This site on the toxin CcdB asks a binder to handle oil and charge side by side. Prolines, a leucine and a phenylalanine offer nonpolar surface, while arginines, a lysine and a glutamate lie among them and need either polar partners or access to water. The binder is a 120-residue nanobody. All structures and outcomes here come from computed models of the complex, and none has been measured.

Target sequence: MQYDVFDNPSPRTRDTYPYVLDIQSDLLRSLPTRMVAPLAATSLAASQLPSRLCPVIPINGRKLTLVPFEAAPLDKRFLKKSIANAKNRADDIVAAMDAVISGI

Starting nanobody: QVQLQESGGGLVQPGGSLRLSCAASGSFIGIIDAGWYRQAPGKQREQVATIDLLSRTDYADSVKGRFTISRDNAKNTVYLQMNSLKPEDTAVYYCNAFFLLGSGREEESWGQGTQVTVSS

Modelled complex:
């Protein structure tokens, strides 16, 4: 489901990027992959990036920084059970993706 | 259950290039993370390059700009392109990967290693 949050499947990067956010439209649910963007631990986010480009998203009481320019397709079989959904922040997430494409 | 086999090592002159391949086999859904490590005689094994399932890479400072890790998920193969080789790059190179198994469990595996020798 769009805006679902999953544990980062990568053992090597999980400390820096605890989760991935599904940003792909549910109209594309038949595809074997989902477009995901990493949610970075806030203490590791670049301090000079605009907040519109890299918004802070609270997930289960933890503040995480969306990194939209690192979005990539991921095979659905790597995405286990969703641990949260960030649809309540959809406008900020869409604005971040727009900033990647259009600039600030 | 899963196995890694390196190839592409050998003897090369300083300034030369080699491409290492690491072919995965066995029963698994796919490769999660992969990496290349090396061990020179009398030294500890060190990380050379890693790549995750989103294709994010990390390199040891000593190889940045000269080595490139890549992966081909359709072939279940990980590569290390090594350019501008130096005598200091002489080592046994090991492939490492984490796999997602059909059970949903993760399994780590190491290859047997391939020798790279850089000498005039």
């Amino acid at each position: 489901m769009q805006y679902d949050v999953f544990d980062n499947p990568s053992p090597r990067t999980r400390d820096t990027y605890p989760y991935v956010l599904d940003i792909q439209s549910d109209l594309l649910r038949s595809l074997p992959t989902r477009m995901v963007a990493p949610l970075a631990a806030t203490s590791l986010a670049a301090s000079q990036l605009p907040s519109r480009l890299c918004p802070v998203i609270p997930i289960n009481g933890r503040k995480l920084t969306l990194v939209p320019f690192e979005a990539a397709p991921l095979d659905k079989r790597f995405l286990k059970k969703s641990i949260a959904n960030a649809k309540n922040r959809a406008d900020d997430i869409v604005a971040a993706m727009d900033a990647v494409i259009s600039g600030i | 259950q899963v196995q890694l086999q390196e190839s592409g090592g050998g003897l090369v002159q300083p300034g030369g290039s080699l491409r290492l391949s690491c072919a995965a086999s066995g029963s698994f859904i796919g490769i999660i993370d992969a990496g290349w490590y090396r061990q020179a005689p009398g030294k500890q094994r060190e990380q050379v390059a890693t790549i995750d399932l989103l294709s994010r890479t990390d390199y040891a400072d000593s190889v940045k700009g000269r080595f490139t890790i890549s992966r081909d998920n359709a072939k279940n193969t990980v590569y290390l392109q090594m350019n501008s080789l130096k005598p200091e790059d002489t080592a046994v190179y090991y492939c490492n990967a984490f796999f997602l198994l059909g059970s949903g469990r993760e399994e780590e595996s190491w290859g047997q290693g391939t020798q790279v020798t850089v000498s005039s």

Residues are numbered sequentially along each chain, without an antibody numbering scheme. Each mutant is built on, and compared with, the best design so far, called the template.

The first mutation, L100→D, replaces a CDR3 leucine that rests against the target's F78. On this prediction, it would make binding much weaker. The model cannot place the mutant reliably, so there are no new contacts to read. This template may depend on nonpolar cover for the F78 ring, which a carboxylate supplies poorly.

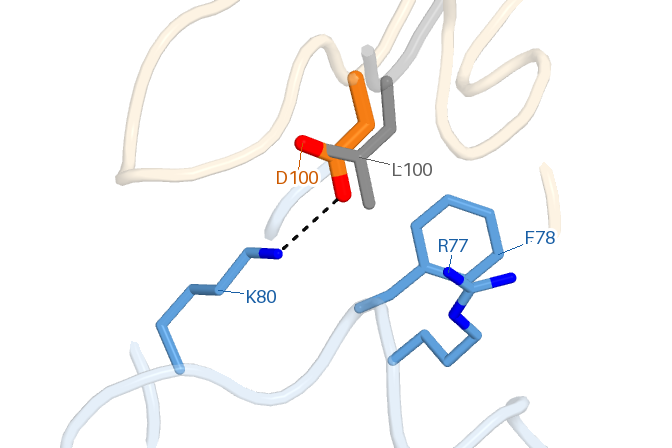
L100→D near target R77, F78 and K80, with the old side chain in gray, the new one in orange and the target's residues in blue. These views use one predicted model apiece and draw its polar contacts as dashes; some don't hold up in repeat predictions, and the text doesn't count them.

The next mutant combines D52→E in CDR2, where the aspartate touches the target's T13, with L100→K, at the leucine against F78. The pair leaves the predicted hold on the target far looser than the template's. No dependable arrangement of the complex emerges. A longer acid may crowd T13, or a lysine may be repelled by the target's nearby R77 and K80, but the two effects cannot be separated.

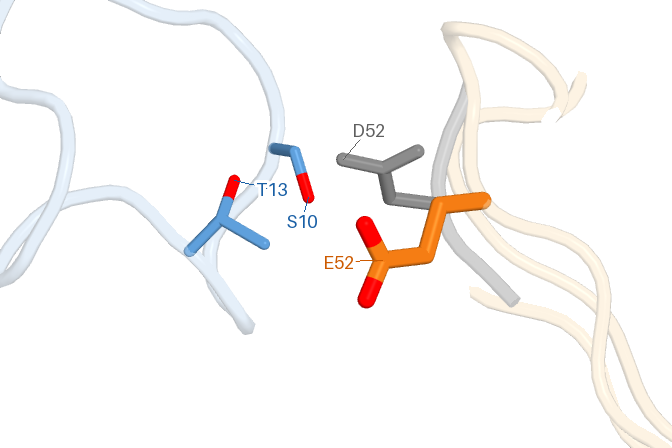
D52→E with target S10 and T13.

In CDR1, I29→V shortens a side chain that lies against the target's R77, and G30→L replaces a glycine that only grazes F78. Predicted affinity after these mutations stands far below that of the template. The binding mode becomes uncertain. Lost contact with R77 and added bulk beside F78 are both plausible causes.

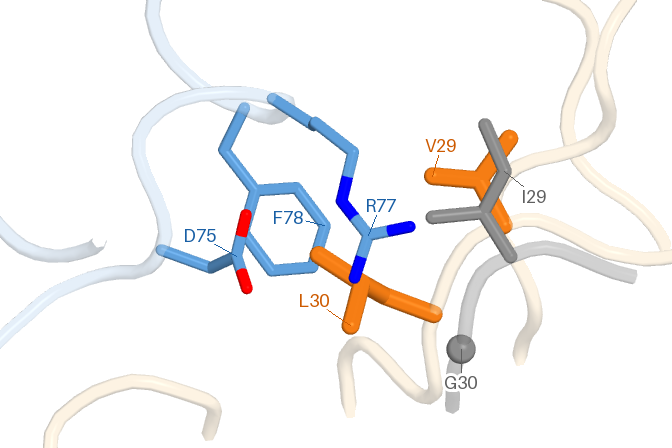
G30→L and I29→V with target D75, R77 and F78.

G30→M changes that same glycine, at the edge of the target's F78, on its own. With this mutation, the binder is expected to bind more loosely. Again the model settles on no trustworthy complex. Since even a flexible side chain is costly, the loop may need the small size or backbone freedom of glycine.

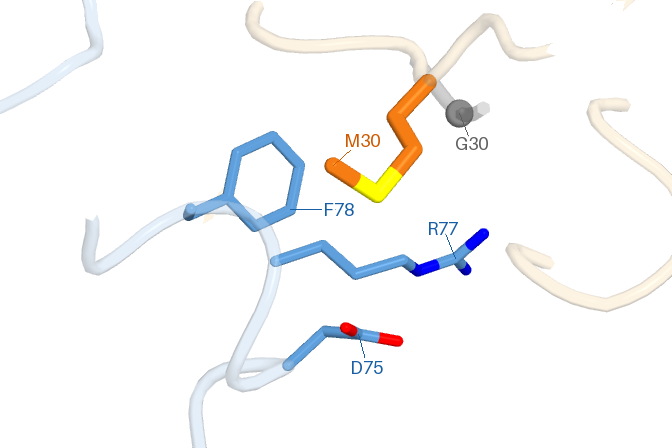
G30→M with target D75, R77 and F78.

L100→M exchanges the leucine on the target's F78 for a longer, unbranched nonpolar residue. In the model, this is likely a wash, and the template stays. Methionine keeps the F78 contact and reaches the target's K80, while the binder's I32 picks up P9. It seems to do the same job as leucine, with the extra contacts adding little.

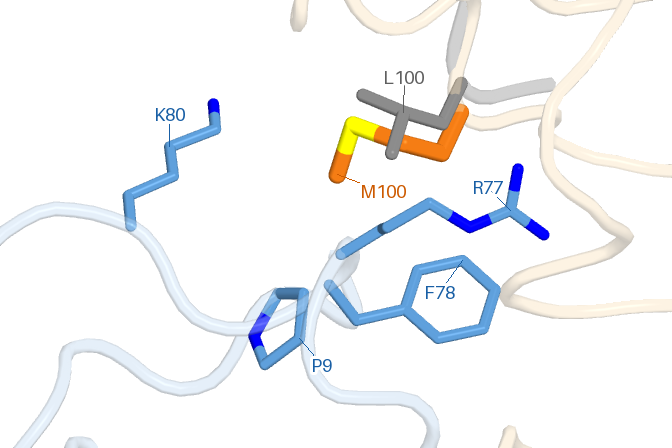
L100→M with target P9, R77, F78 and K80.

N96→L removes a CDR3 amide that hydrogen-bonds to the target's R12, an arginine also bonded by Y37 in the binder's framework. On this prediction, binding would be much weaker. The mutant has no convincing placement on the target. Leucine is close to asparagine in size but cannot accept a hydrogen bond, so it probably leaves an enclosed guanidinium group short of a partner.

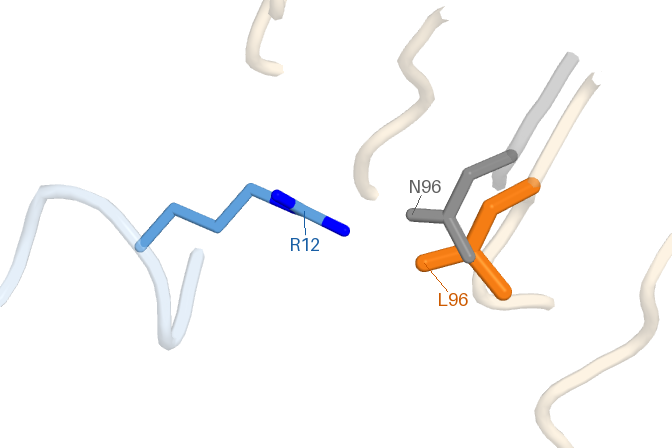
N96→L with target R12.

L54→W enlarges a CDR2 leucine that sits on the target's V36, A72 and L74, a nonpolar patch formed by strands. It leaves the modelled grip looser than the template's. Tryptophan keeps V36 and A72 and reaches N8 and V20, but loses L74; elsewhere, the binder's E106 gains a salt bridge to K80. The indole may be too large to settle where leucine does, and the added contacts do not compensate.

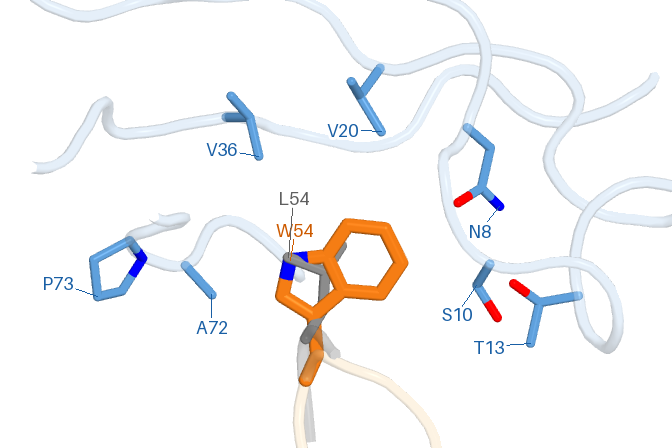
L54→W with target N8, V20, V36, A72 and neighboring residues.

D33→Y replaces a CDR1 aspartate that fits against the target's S10 and R12, hydrogen-bonding to the serine and to the arginine's backbone. Computed affinity then stands far below the template's. The model finds no reliable way to seat this mutant. A bulky phenol is unlikely to reproduce the short-range bonds of a carboxylate, and it also removes a negative charge beside the arginine.

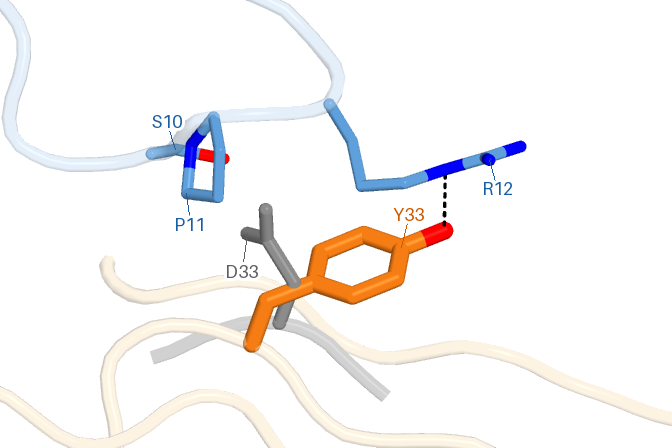
D33→Y with target S10, P11 and R12.

L53→V trims a CDR2 leucine that contacts the target's P9, S10, L74 and F78. With valine in place, the binder is predicted to bind more tightly, and this mutant becomes the template. Valine keeps P9, L74 and F78 and gives up S10. The contacts alone do not explain the gain, though a compact nonpolar side chain may fit this space with less strain.

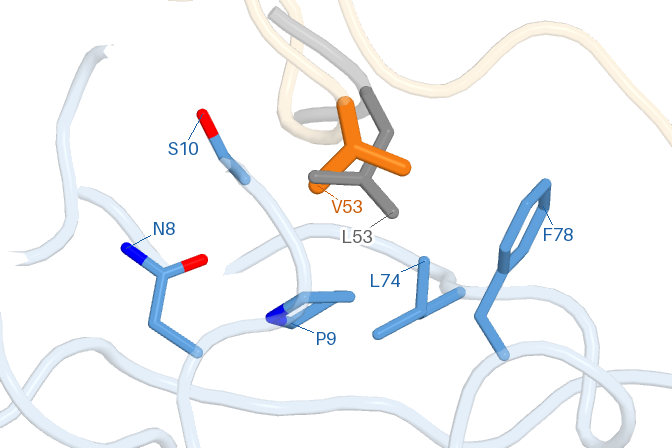
L53→V with target P9, S10, L74 and F78.

Next door, D52→T replaces an aspartate that, in the new template, touches the target's T13 and hydrogen-bonds to it. The prediction makes this a likely improvement, and it is carried forward. Threonine only brushes S10 and T13, and the binder's I32 and V53 lose their contacts with S10 and P9, respectively. Nothing in these contacts accounts for the result. One possibility is that shielding the aspartate from water costs more than its hydrogen bond returns.

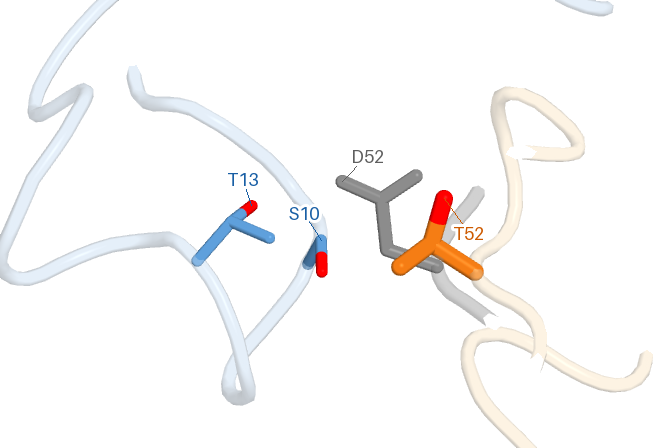
D52→T with target S10 and T13.

V53→H puts a polar ring in place of the valine, which now rests on the target's L74 and F78. On this prediction, it would weaken binding. Histidine hydrogen-bonds to N8 and touches P9, S10 and L74, but leaves F78. Elsewhere, the binder's I32 regains S10, T52 moves against T13, and E106 pairs with K80. As both leucine and valine reach F78, nonpolar contact with that ring may be worth more than these additions.

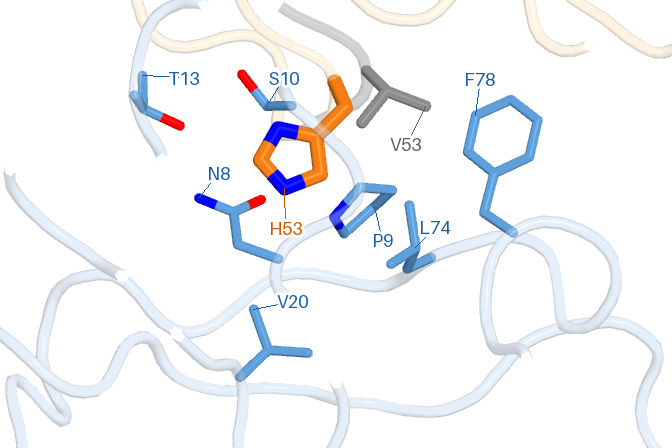
V53→H with target N8, P9, S10, L74 and F78.

The following mutant joins I32→L, at a CDR1 residue against the target's F78, with F98→Y, at a CDR3 ring against P11. Together they leave the predicted hold tighter, and both enter the template. L32 spans P11 and F78, and Y98 stays on P11. The binder's D33 also gains P11, and V53 gains P9 and S10. A closer fit along the target's P9 to P11 stretch is a reasonable explanation, although neither mutation can be credited individually.

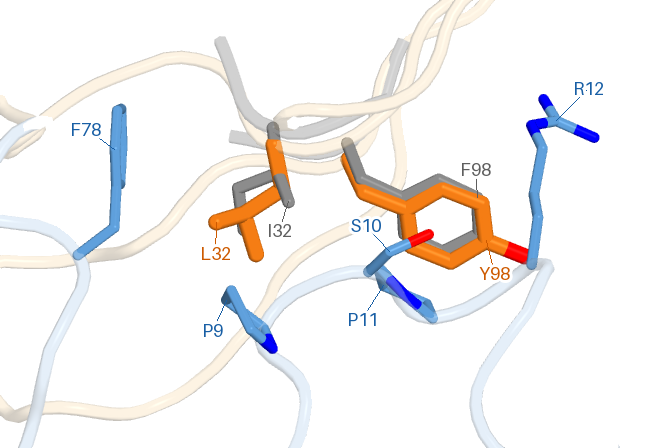
I32→L and F98→Y with target P9, S10, P11, R12 and F78.

T50→S takes a methyl group from a CDR2 residue that flanks the target's R12, while Y98→R replaces the ring on P11. Modelled affinity after the pair stands below that of the template. Both new residues keep those partners, and the binder's L32 gains P9, so the contacts reveal little. Arginine may cover proline less well than an aromatic ring and brings positive charge near R12, but the smaller serine could equally be responsible.

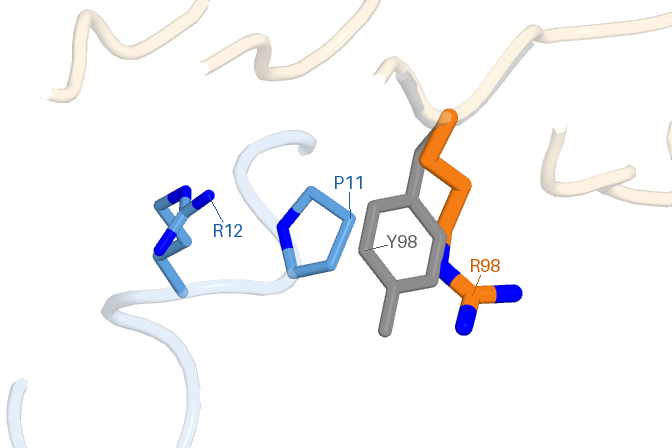
Y98→R with target P11 and R12.

L54→F puts an aromatic ring at the leucine that currently contacts the target's A72 and L74. With this substitution, the binder is expected to bind about as before, so leucine stays. Phenylalanine retains both partners and adds P9, S10 and V36. Unlike tryptophan, it preserves L74, which suggests that the patch accepts a moderate ring without rewarding the extra surface.

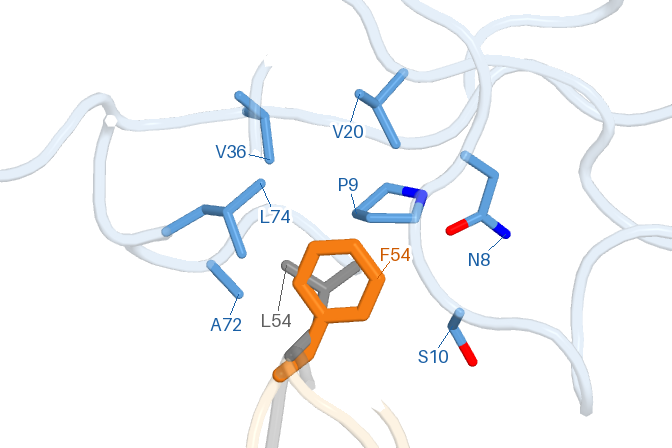
L54→F with target P9, S10, V36, A72 and L74.

G30→D places an acid at the CDR1 glycine that skims the target's F78. It is likely a setback, according to the model. The aspartate touches R77 and F78 and forms a salt bridge with R77. However, the binder's I29 loses R77, V53 loses L74, and L100 loses F78. A side chain here appears to disturb the surrounding fit, consistent with the losses in the methionine and leucine mutants.

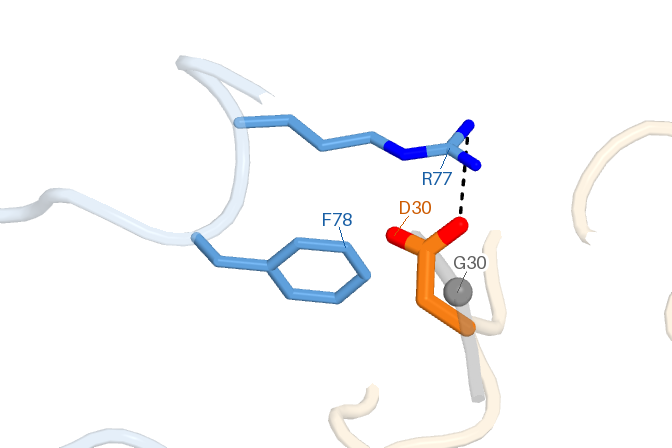
G30→D with target R77 and F78.

F28→I changes a CDR1 phenylalanine that has no lasting contact with the target. On this prediction, it would make binding essentially no different, and it is not kept. Isoleucine likewise stays clear of the target, so the position probably contributes little to the interface.

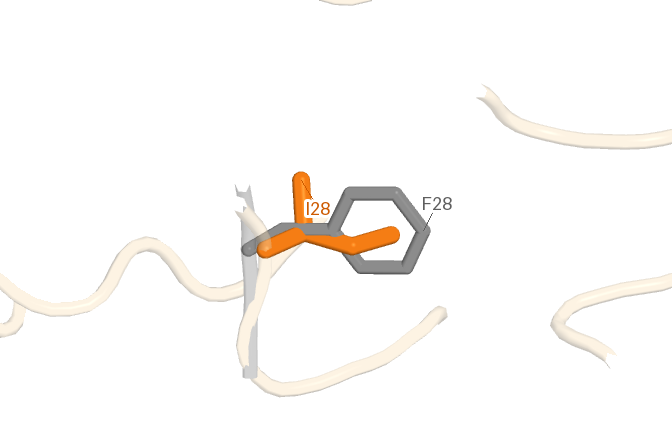
F28→I, with no target residue close enough to be drawn.

L100→D is now made on the current template, where the leucine still lies against the target's F78. It leaves the predicted hold about as it was, and leucine is retained. Aspartate touches F78 and forms a salt bridge with K80, while the binder's G104 loses its backbone hydrogen bond to that lysine. The same mutation is heavily penalized in the starting design. Perhaps the improved fit elsewhere now holds the complex in place, allowing one interaction with K80 to be traded for another. A verdict on a mutation therefore belongs to the template in which it is made.

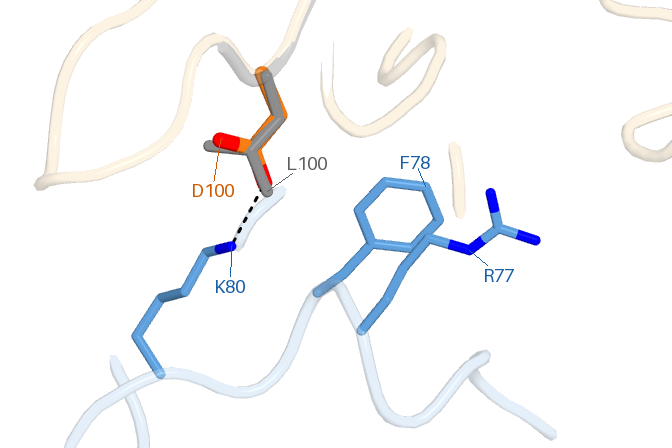
L100→D with target R77, F78 and K80.

The best design overall carries I32→L, D52→T, L53→V and F98→Y. It is predicted to bind far better than the starting nanobody, and its interface is modelled with confidence.

Final nanobody: QVQLQESGGGLVQPGGSLRLSCAASGSFIGILDAGWYRQAPGKQREQVATITVLSRTDYADSVKGRFTISRDNAKNTVYLQMNSLKPEDTAVYYCNAYFLLGSGREEESWGQGTQVTVSS

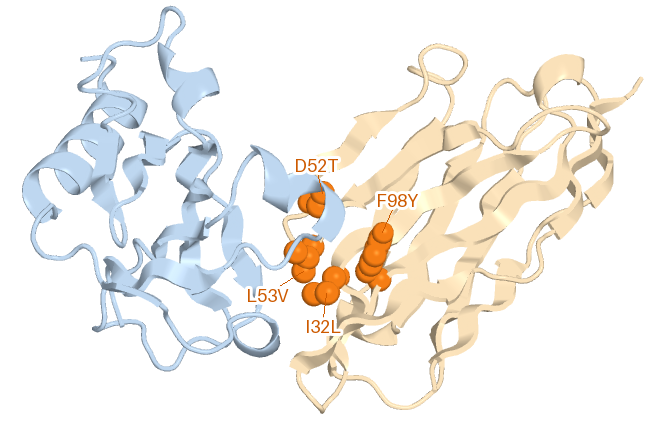
The final complex, with the target in pale blue, the binder in pale orange and the side chains that differ from the start as orange spheres.

For this target, the predictions favor a precise polar setting for S10 and R12, bordered by nonpolar side chains of modest size. The binder's D33 bonds to S10 and the R12 backbone, N96 and Y37 bond to R12, and T50 lies alongside it. Bulky or nonpolar replacements for D33 and N96 fare very badly. The target's P11, L74 and F78 are best served by compact aliphatic residues at binder positions 32 and 53, with leucine or phenylalanine at 54. Tyrosine at 98 on P11 is favored as a pair with L32, and small, neutral threonine is preferred to aspartate at 52.

Around this core, the final model has the binder's I29 on the target's R77, the G104 backbone bonded to K80, and salt bridges from R56 to E70 and from E106 to R14, though none is tested in isolation. Leucine is the safe choice at binder position 100, where tolerance of an acid depends on the template. The predictions argue against replacing G30, against histidine at 53 or tryptophan at 54, and against adding a salt bridge or hydrogen bond at the cost of nonpolar contact with the target's L74 and F78.